# A nanobody against a peptidylprolyl isomerase

A tryptophan with its broad aromatic ring sits on a strand of our target, a peptidylprolyl isomerase, in a site that also draws on helices and loops. We follow a nanobody as it is changed at this site. All structures and outcomes here come from a structural model, so they are plausible predictions that no experiment has checked.

Target sequence: MTRLPRSTRLLWLIPLLALAGCSGGEAVTKQSIAKARKVWARAQIDDYDLDWTSSGTNNAYYRVTVRNGRVRSLEQVLPEGRTVELHPGKPEYFGVDGLFLTMAEELAQLGTDRPFGQAKGSKAVLLFTPDPKYGYPQSYRRDIVGATLPVAIDVVRFVPNPPRTKPSL

Starting nanobody: QVQLVESGGGLVQAGGSLRLSCGASGTNISDYDMGWYRQASGKQRELVASITITGKTNYADSVKGRFTISRDNAKNTVYLQMNSLKPEDTAVYYCKAELLRPIRIYEYWGQGTQVTVSS

Structure prediction before any mutation:
């Protein structure tokens, strides 16, 4: 299958096999985010452990504990394996609901004069893969035609309803 | 458009005290985690102290018990109280404002203020 002219490298619909065989996923839209959010909300998971990575302009490994619907702890795992506890002002951005907000904010960038800090008219492809059982963003990708640094989020560990030390309180 | 301006640096004798100030403009620091960093000549910039939106603090081991970070959101200003100063505290001190997000980190830095501790 031959590629279309280089000025039209948007691939979100045009080769279905390329979506399945490459950095696949569905297009990030208000509708696709809302659909995945509904699956997540119906699962009613208030307690979970979440490990995820960001790559691109910010390379990080985050270890997140959520209890009673709130981020209880946030750590960054450094390349040498040491952990650092983080205390951001808005820790909610690091749980599943925060990953949905991040994708919504990324989508909103497409309508700006300098999307992602790029020149007006730059073409960006935003894809994500919802977890089929729980709906959380299992992966997210932003690729910009002509840019050399793609951005990614990858959930590497999700444990719903982890065992607790219930008798202690 | 966001600007941070440090002040309060200078020359001080060992055992003395200084108070650094970081005034912000073009933003409201109530939305930011704030920090003080320092860079001694020929060395990498290192964290000295940080304070979150909610006032939670963190300190480098080398300054614990001697330095105190604080914020005054009404004055749009962050402070570093430095007591019991040592010659090894000599550095350029930088203020940082950070909005921590999953894949976008907005970082703003001041120009720095020199602190020199003589023995």
């Amino acid at each position: 299958m031959t590629r279309l002219p280089r000025s039209t490298r948007l691939l979100w619909l045009i080769p279905l096999l390329a979506l399945a065989g490459c950095s696949g996923g569905e297009a990030v839209t208000k509708q696709s985010i809302a659909k995945a959010r509904k699956v997540w909300a119906r699962a009613q998971i208030d307690d979970y452990d979440l490990d995820w990575t960001s790559s691109g302009t910010n390379n990080a490994y985050y270890r997140v504990t959520v209890r009673n619907g709130r981020v209880r702890s946030l750590e960054q795992v450094l390349p040498e394996g040491r952990t650092v506890e983080l205390h951001p002002g808005k820790p909610e951005y690091f749980g599943v609901d925060g990953l949905f907000l991040t994708m919504a904010e990324e989508l909103a960038q497409l309508g700006t004069d300098r999307p992602f800090g790029q020149a007006k008219g730059s073409k960006a492809v935003l894809l994500f893969t919802p977890d089929p059982k729980y709906g959380y963003p299992q992966s997210y990708r932003r690729d910009i035609v002509g840019a050399t640094l793609p951005v990614a989020i990858d959930v590497v560990r999700f444990v719903p309803n982890p065992p607790r030390t219930k008798p202690s309180l | 458009q966001v600007q941070l301006v440090e002040s309060g640096g200078g020359l001080v004798q060992a055992g003395g005290s200084l108070r650094l100030s970081c005034g912000a403009s073009g933003t409201n620091i109530s939305d930011y985690d704030m920090g003080w960093y320092r860079q001694a000549s020929g060395k990498q910039r290192e964290l000295v102290a940080s304070i979150t939106i909610t006032g939670k603090t963190n300190y480098a081991d080398s300054v614990k018990g001697r330095f105190t970070i604080s914020r005054d959101n009404a004055k749009n200003t962050v402070y570093l109280q430095m007591n019991s100063l040592k010659p090894e505290d000599t550095a350029v001190y930088y203020c940082k404002a950070e909005l921590l997000r999953p894949i976008r980190i907005y970082e703003y830095w001041g120009q720095g203020t020199q602190v020199t501790v003589s023995s």

Numbering runs sequentially along each chain, without an antibody scheme. Initially, the binder's CDR2 loop lies against target H87 and G89, while CDR3 reaches target W52, Y93, F94 and their neighbours. Every change is made in the binder and compared with the parent sequence, the best design so far.

## The CDR2 edge and the CDR3 tip

We begin with T54→I in CDR2, where the threonine has no steady contact with the target. All told, the variant is predicted to bind much more strongly. The isoleucine packs against target H87, while binder I105 loses its contact with target N58. A larger nonpolar surface against the histidine ring may help, though one comparison cannot establish that. This design becomes the parent sequence.

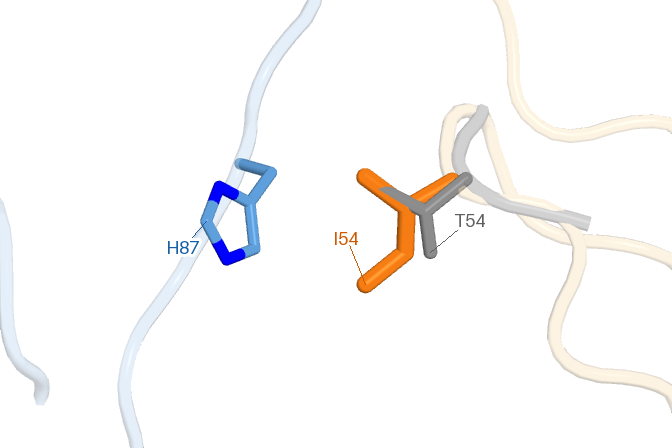
T54→I beside target H87, with the old binder laid onto the new pose, the old side chain in gray, the new one in orange and target residues in blue. These views use one predicted model apiece and draw its polar contacts as dashes; the text goes by what most predictions agree on, which may be fewer bonds.

The next design combines K96→R, P102→E and I103→A in CDR3. K96 has no steady contact, P102 rests on target W52 and Y93, and I103 packs against target T102, E106, V151 and I153. Predicted binding falls far behind that of the parent sequence. The model cannot place the variant with confidence. Putting a charge against aromatic rings and shortening a well-packed side chain could both be costly, but we cannot separate the three changes.

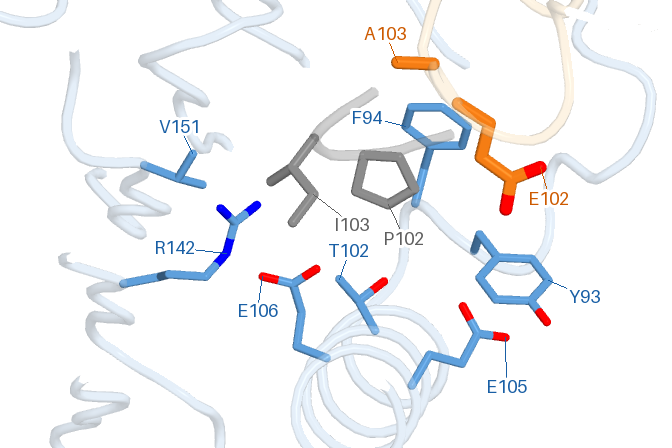
P102→E and I103→A laid onto the earlier pose, near target Y93, F94, T102, E106 and V151.

Back in CDR2, I53→F replaces an isoleucine that now packs on target P88. Assessed for binding, this variant is expected to hold the target far less tightly than the parent sequence. No reliable pose emerges. The rigid ring may be too bulky for the space beside the target loop.

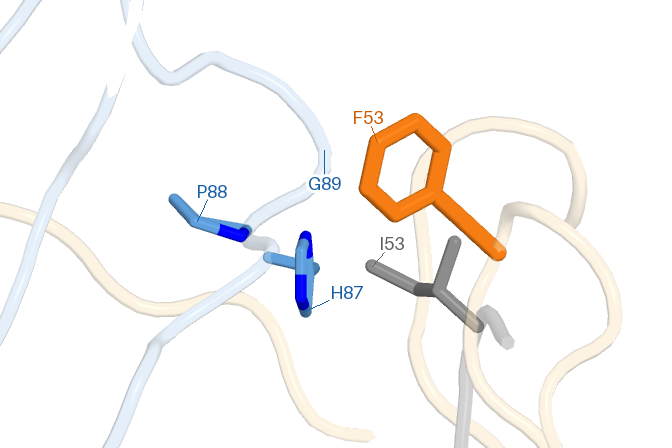
I53→F beside target H87, P88 and G89.

R104→T removes a CDR3 arginine that forms a salt bridge with target E106 but also lies near the like charge of target R142. The model says the interface stays about as strong. The threonine makes no steady contact, so perhaps the lost attraction and the relieved repulsion roughly cancel. The parent sequence keeps its arginine.

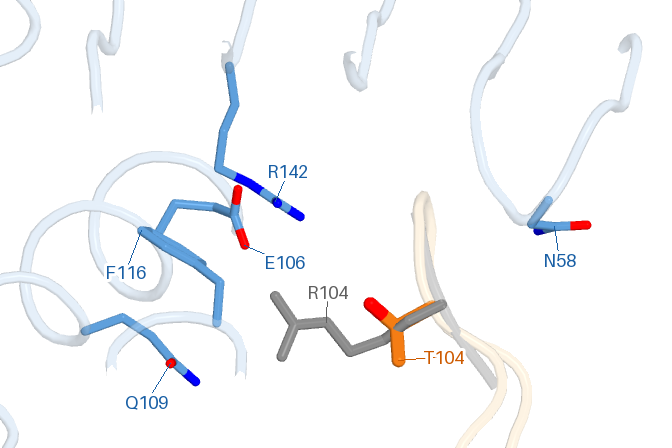
R104→T near target N58, E106 and R142.

Now take E98→F, L100→W and R101→V together. E98 has no steady contact, and L100 packs on target F94. R101 packs against and hydrogen-bonds to target Y93, and forms a salt bridge with target E105. Overall, the computed binding is weaker.

F98 finds no partner, W100 spreads across target Y62, L86, P88 and F94, and V101 keeps only the packing on Y93. Binder I53 and P102 also gain contacts with target G89 and F94, respectively. More contact evidently need not mean a better fit, although no single change can be blamed. None is kept.

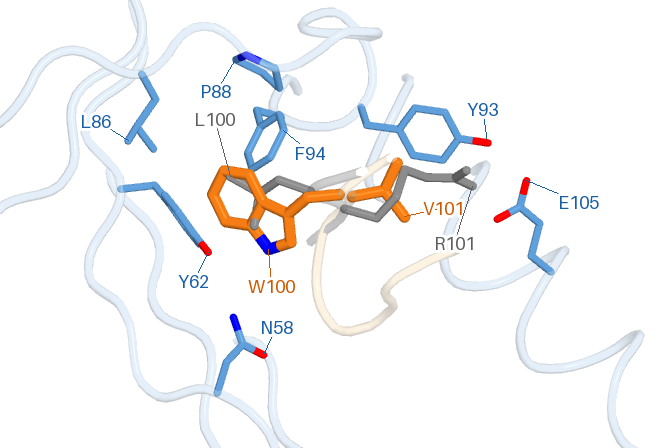
L100→W and R101→V among target Y62, L86, P88, Y93, F94 and E105.

I53→Q puts a polar side chain in place of the isoleucine resting on target P88. The variant's predicted binding trails that of the parent sequence. Glutamine hydrogen-bonds to the backbone of target H87 but gives up the packing on P88. Together with the phenylalanine result, this suggests that the spot suits a nonpolar side chain of moderate size, and I53 stays.

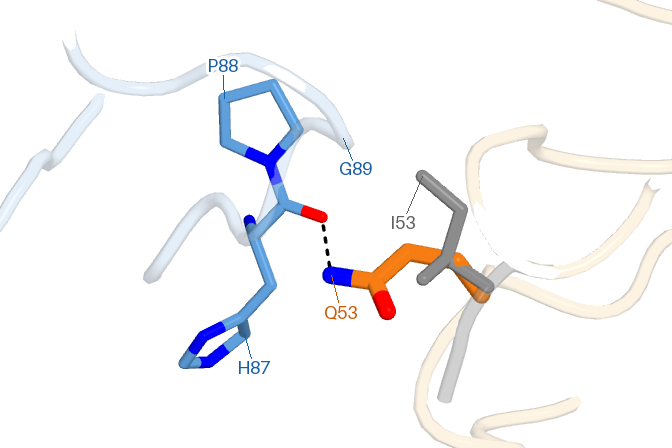
I53→Q next to target H87, P88 and G89.

## Around the target's H87 to Y93 stretch

R101→M exchanges the arginine that engages target Y93 and E105 for an uncharged, flexible side chain. When binding is modelled, the variant comes out stronger than the parent sequence. Methionine packs on target K90 and Y93. The arginine's polar contacts disappear, as does a salt bridge between binder D31 and target K90. Methionine probably suits the tyrosine ring and the lysine's hydrocarbon stem without bringing another positive charge close to K90. The change is carried forward.

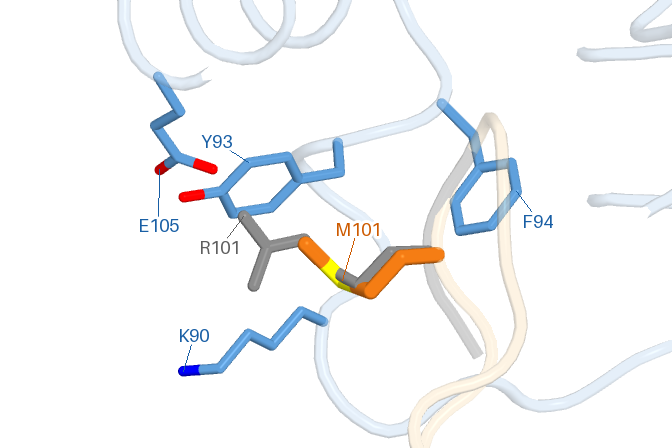
R101→M among target K90, Y93, F94 and E105.

E98→S shortens a CDR3 glutamate that has no steady partner on the target. According to the model, the interface holds at about the same strength. Serine makes no steady contact either, as we might expect for a position away from the target surface. The parent sequence is unchanged.

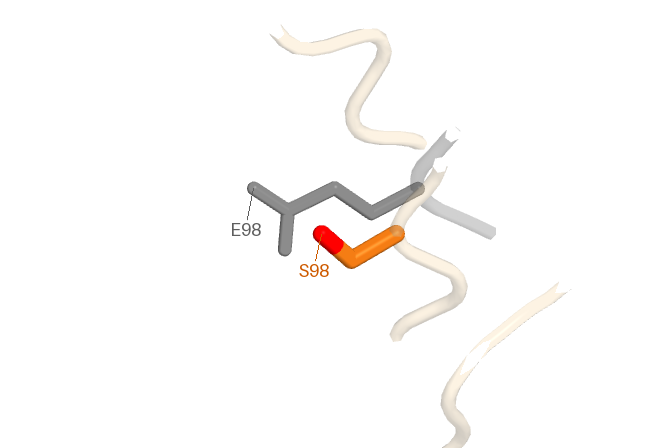
E98→S, with no target residue close enough to be drawn.

I54→T restores the original threonine where isoleucine packs on target H87. All told, the variant is expected to bind about as well as the parent sequence. This time threonine also packs on H87. The large earlier gain may therefore depend on the surrounding sequence or the pose, and the contacts do not fully explain it. I54 is retained.

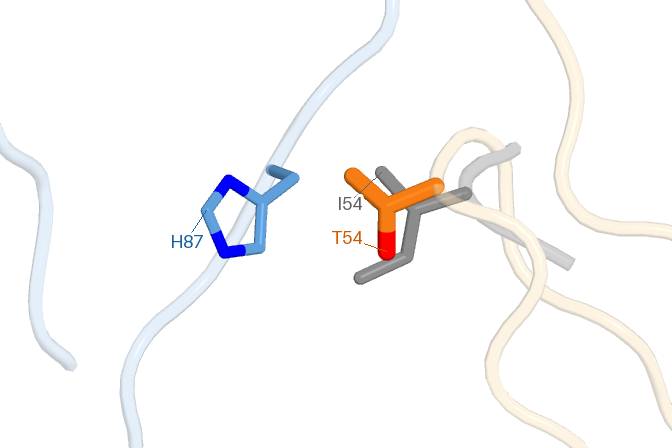
I54→T beside target H87.

L99→D places a negative charge where a CDR3 leucine packs against target K90. Computed binding drops below that of the parent sequence. Aspartate forms no salt bridge with the lysine, nor any other steady contact. It is probably too short and polar to replace leucine's packing, and opposite charges alone do not guarantee a pairing. The change is dropped.

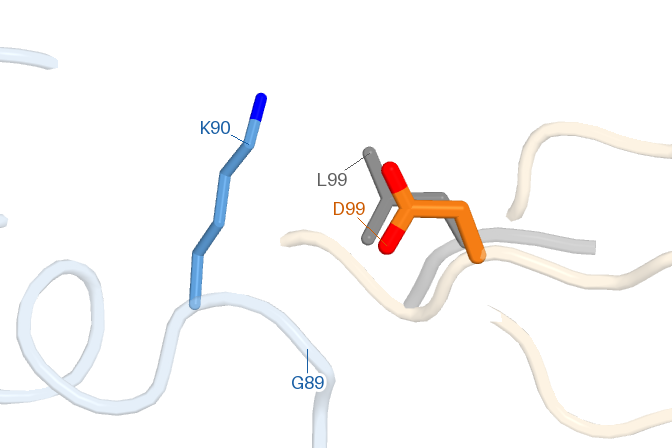
L99→D near target G89 and K90.

L99→Y swaps the same leucine on target K90 for an aromatic residue. Here the binding prediction is far weaker than for the parent sequence. Tyrosine still packs on K90, and binder I105 regains target N58, but binder M101 loses its contact with K90. The larger ring may disturb the way these binder residues share the lysine. L99 stays.

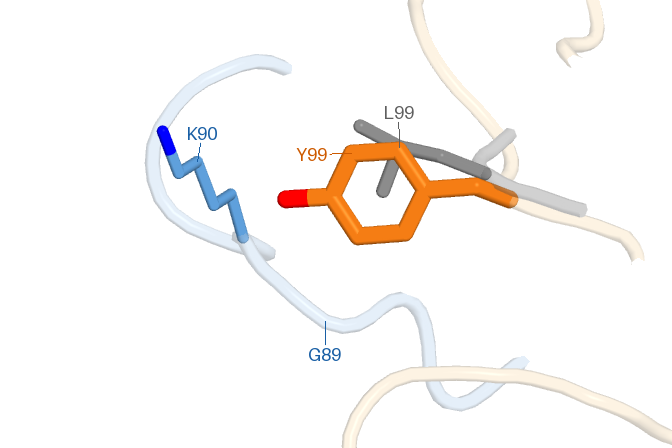
L99→Y near target G89 and K90.

## The flanks of the CDR3 tip

The next design joins K56→N in CDR2 with L99→I and R104→Y in CDR3. In the current parent sequence, K56 has no steady contact, L99 packs on target K90, and R104 only grazes target T57 and N58. The model says this combination strengthens the interface.

N56 has no steady contact, and I99 keeps the packing on K90. Y104 lies against target T57 and hydrogen-bonds to target E106 and R142, while binder I105 picks up target N58. A tyrosine hydroxyl can both donate and accept hydrogen bonds, which suits oppositely charged neighbours, but this design does not isolate its contribution. All three changes enter the parent sequence.

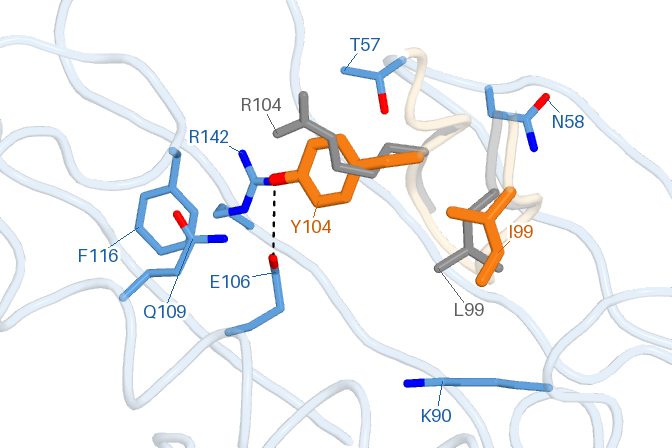
R104→Y and L99→I with target T57, N58, K90, E106 and R142.

M101→K puts a positive charge back where methionine packs on target K90 and Y93. On balance, the variant is predicted to bind more weakly. Lysine packs against and hydrogen-bonds to Y93, and binder D31 recovers its salt bridge with K90, but neither position 101 nor binder I99 now packs on K90. This resembles the arginine arrangement and supports the idea that an uncharged side chain fits better here. M101 is kept.

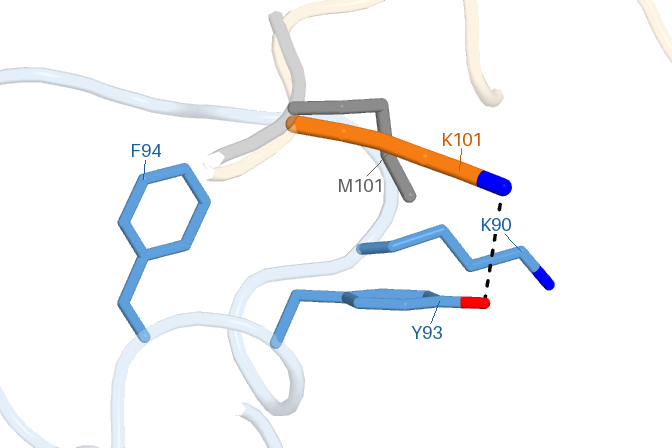
M101→K among target K90, Y93 and F94.

Y104→E replaces the tyrosine that packs on target T57 and hydrogen-bonds to target E106 and R142. Modelled binding resembles that of the parent sequence. Glutamate merely brushes target T57 and N58, so the tyrosine's contacts appear dispensable, and we should not credit it with the earlier three-change gain. Y104 remains in place.

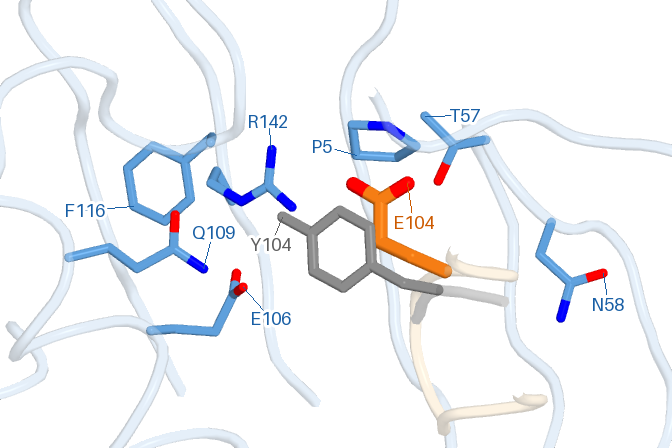
Y104→E near target T57, N58, E106 and R142.

## The CDR3 tip against target W52

Consider P102→N, Y104→R and I105→V together. Binder P102 packs on target W52 and Y93, and its backbone hydrogen-bonds to target S54. Y104 contacts target T57, E106 and R142, and I105 packs on target N58. In the computed assessment, the variant binds far less strongly than the parent sequence.

N102 packs on target W52, Y93, F94 and T102, with hydrogen bonds to target N58, T102 and the Y93 backbone. R104 forms a salt bridge with E106, and V105 has no steady contact. Binder I103 gains target W52 but loses target V151 and its backbone hydrogen bond to T57. The tip seems to settle into a less favorable position, though we cannot say which change is responsible. The design is set aside.

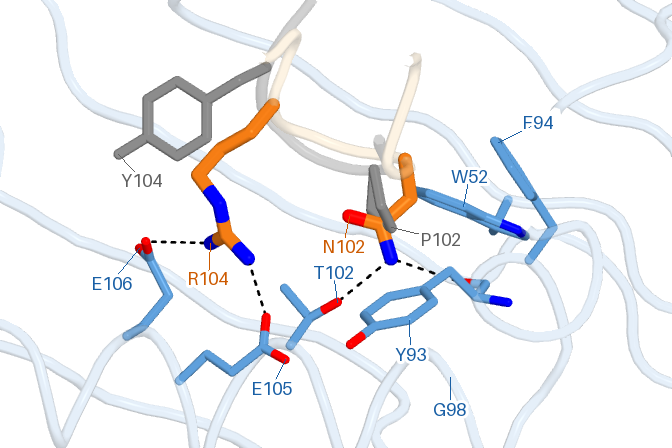
P102→N and Y104→R among target W52, Y93, F94, T102 and E106.

P102→Y changes only the proline that sits on target W52 and Y93 and bonds through its backbone to target S54. The model says this greatly weakens the interface. It finds no convincing pose. Tyrosine may be too large for the space, and it also lacks proline's restraint on the loop backbone.

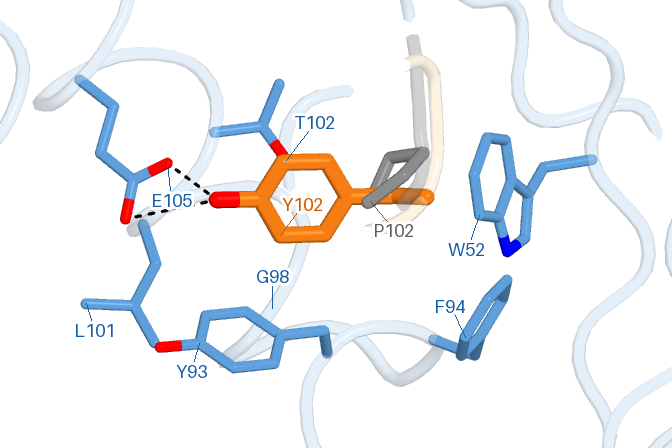
P102→Y among target W52, Y93, F94 and T102.

P102→W sets a tryptophan in place of that same proline against target W52 and Y93. All told, predicted binding is much weaker. Again the variant cannot be placed reliably. Aromatic neighbours do not necessarily call for another aromatic ring, and proline's compact, rigid shape is likely what suits this spot. P102 stays.

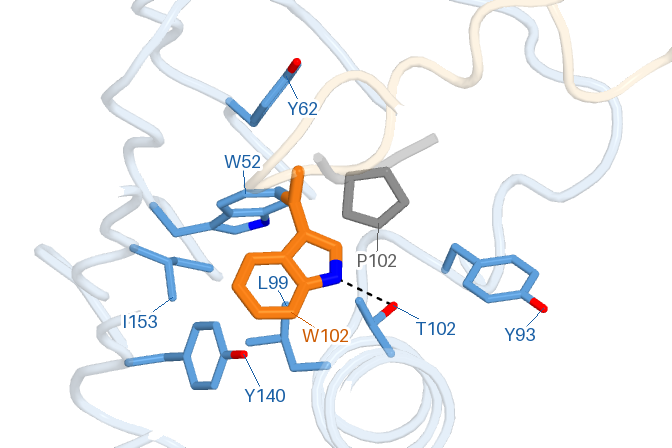
P102→W among target W52, Y62, Y93, Y140 and I153.

## What the target wants

The best design carries T54→I, K56→N, L99→I, R101→M and R104→Y. It has a confidently modelled interface and is predicted to bind far more strongly than the starting nanobody.

Final sequence: QVQLVESGGGLVQAGGSLRLSCGASGTNISDYDMGWYRQASGKQRELVASITIIGNTNYADSVKGRFTISRDNAKNTVYLQMNSLKPEDTAVYYCKAEILMPIYIYEYWGQGTQVTVSS

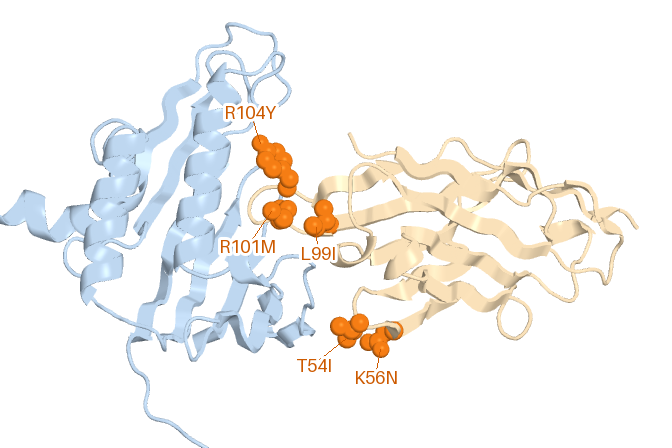
The final complex, with the target in pale blue, the binder in pale orange and the side chains that differ from the start as orange spheres.

The predictions favor a compact, largely nonpolar CDR3 tip. Binder P102 sits against target W52 and Y93, and binder I103 packs on target T102, E106, V151 and I153, with backbone hydrogen bonds to target S54 and T57, respectively. Binder L100 covers target F94. The evidence is strongest for the proline, since I103 and L100 are changed only in combinations.

Around target K90, the model prefers uncharged aliphatic packing, with leucine or isoleucine at binder position 99 and methionine at 101. In CDR2 it favors isoleucine at 53 against target P88, while either isoleucine or threonine at 54 can cover target H87. Binder position 104 accepts varied chemistry, and 98 tolerates serine.

The predictions argue against large aromatic rings at binder positions 53, 99 and 102, against positive charge at 101, and against giving up nonpolar packing for glutamine at 53 or aspartate at 99.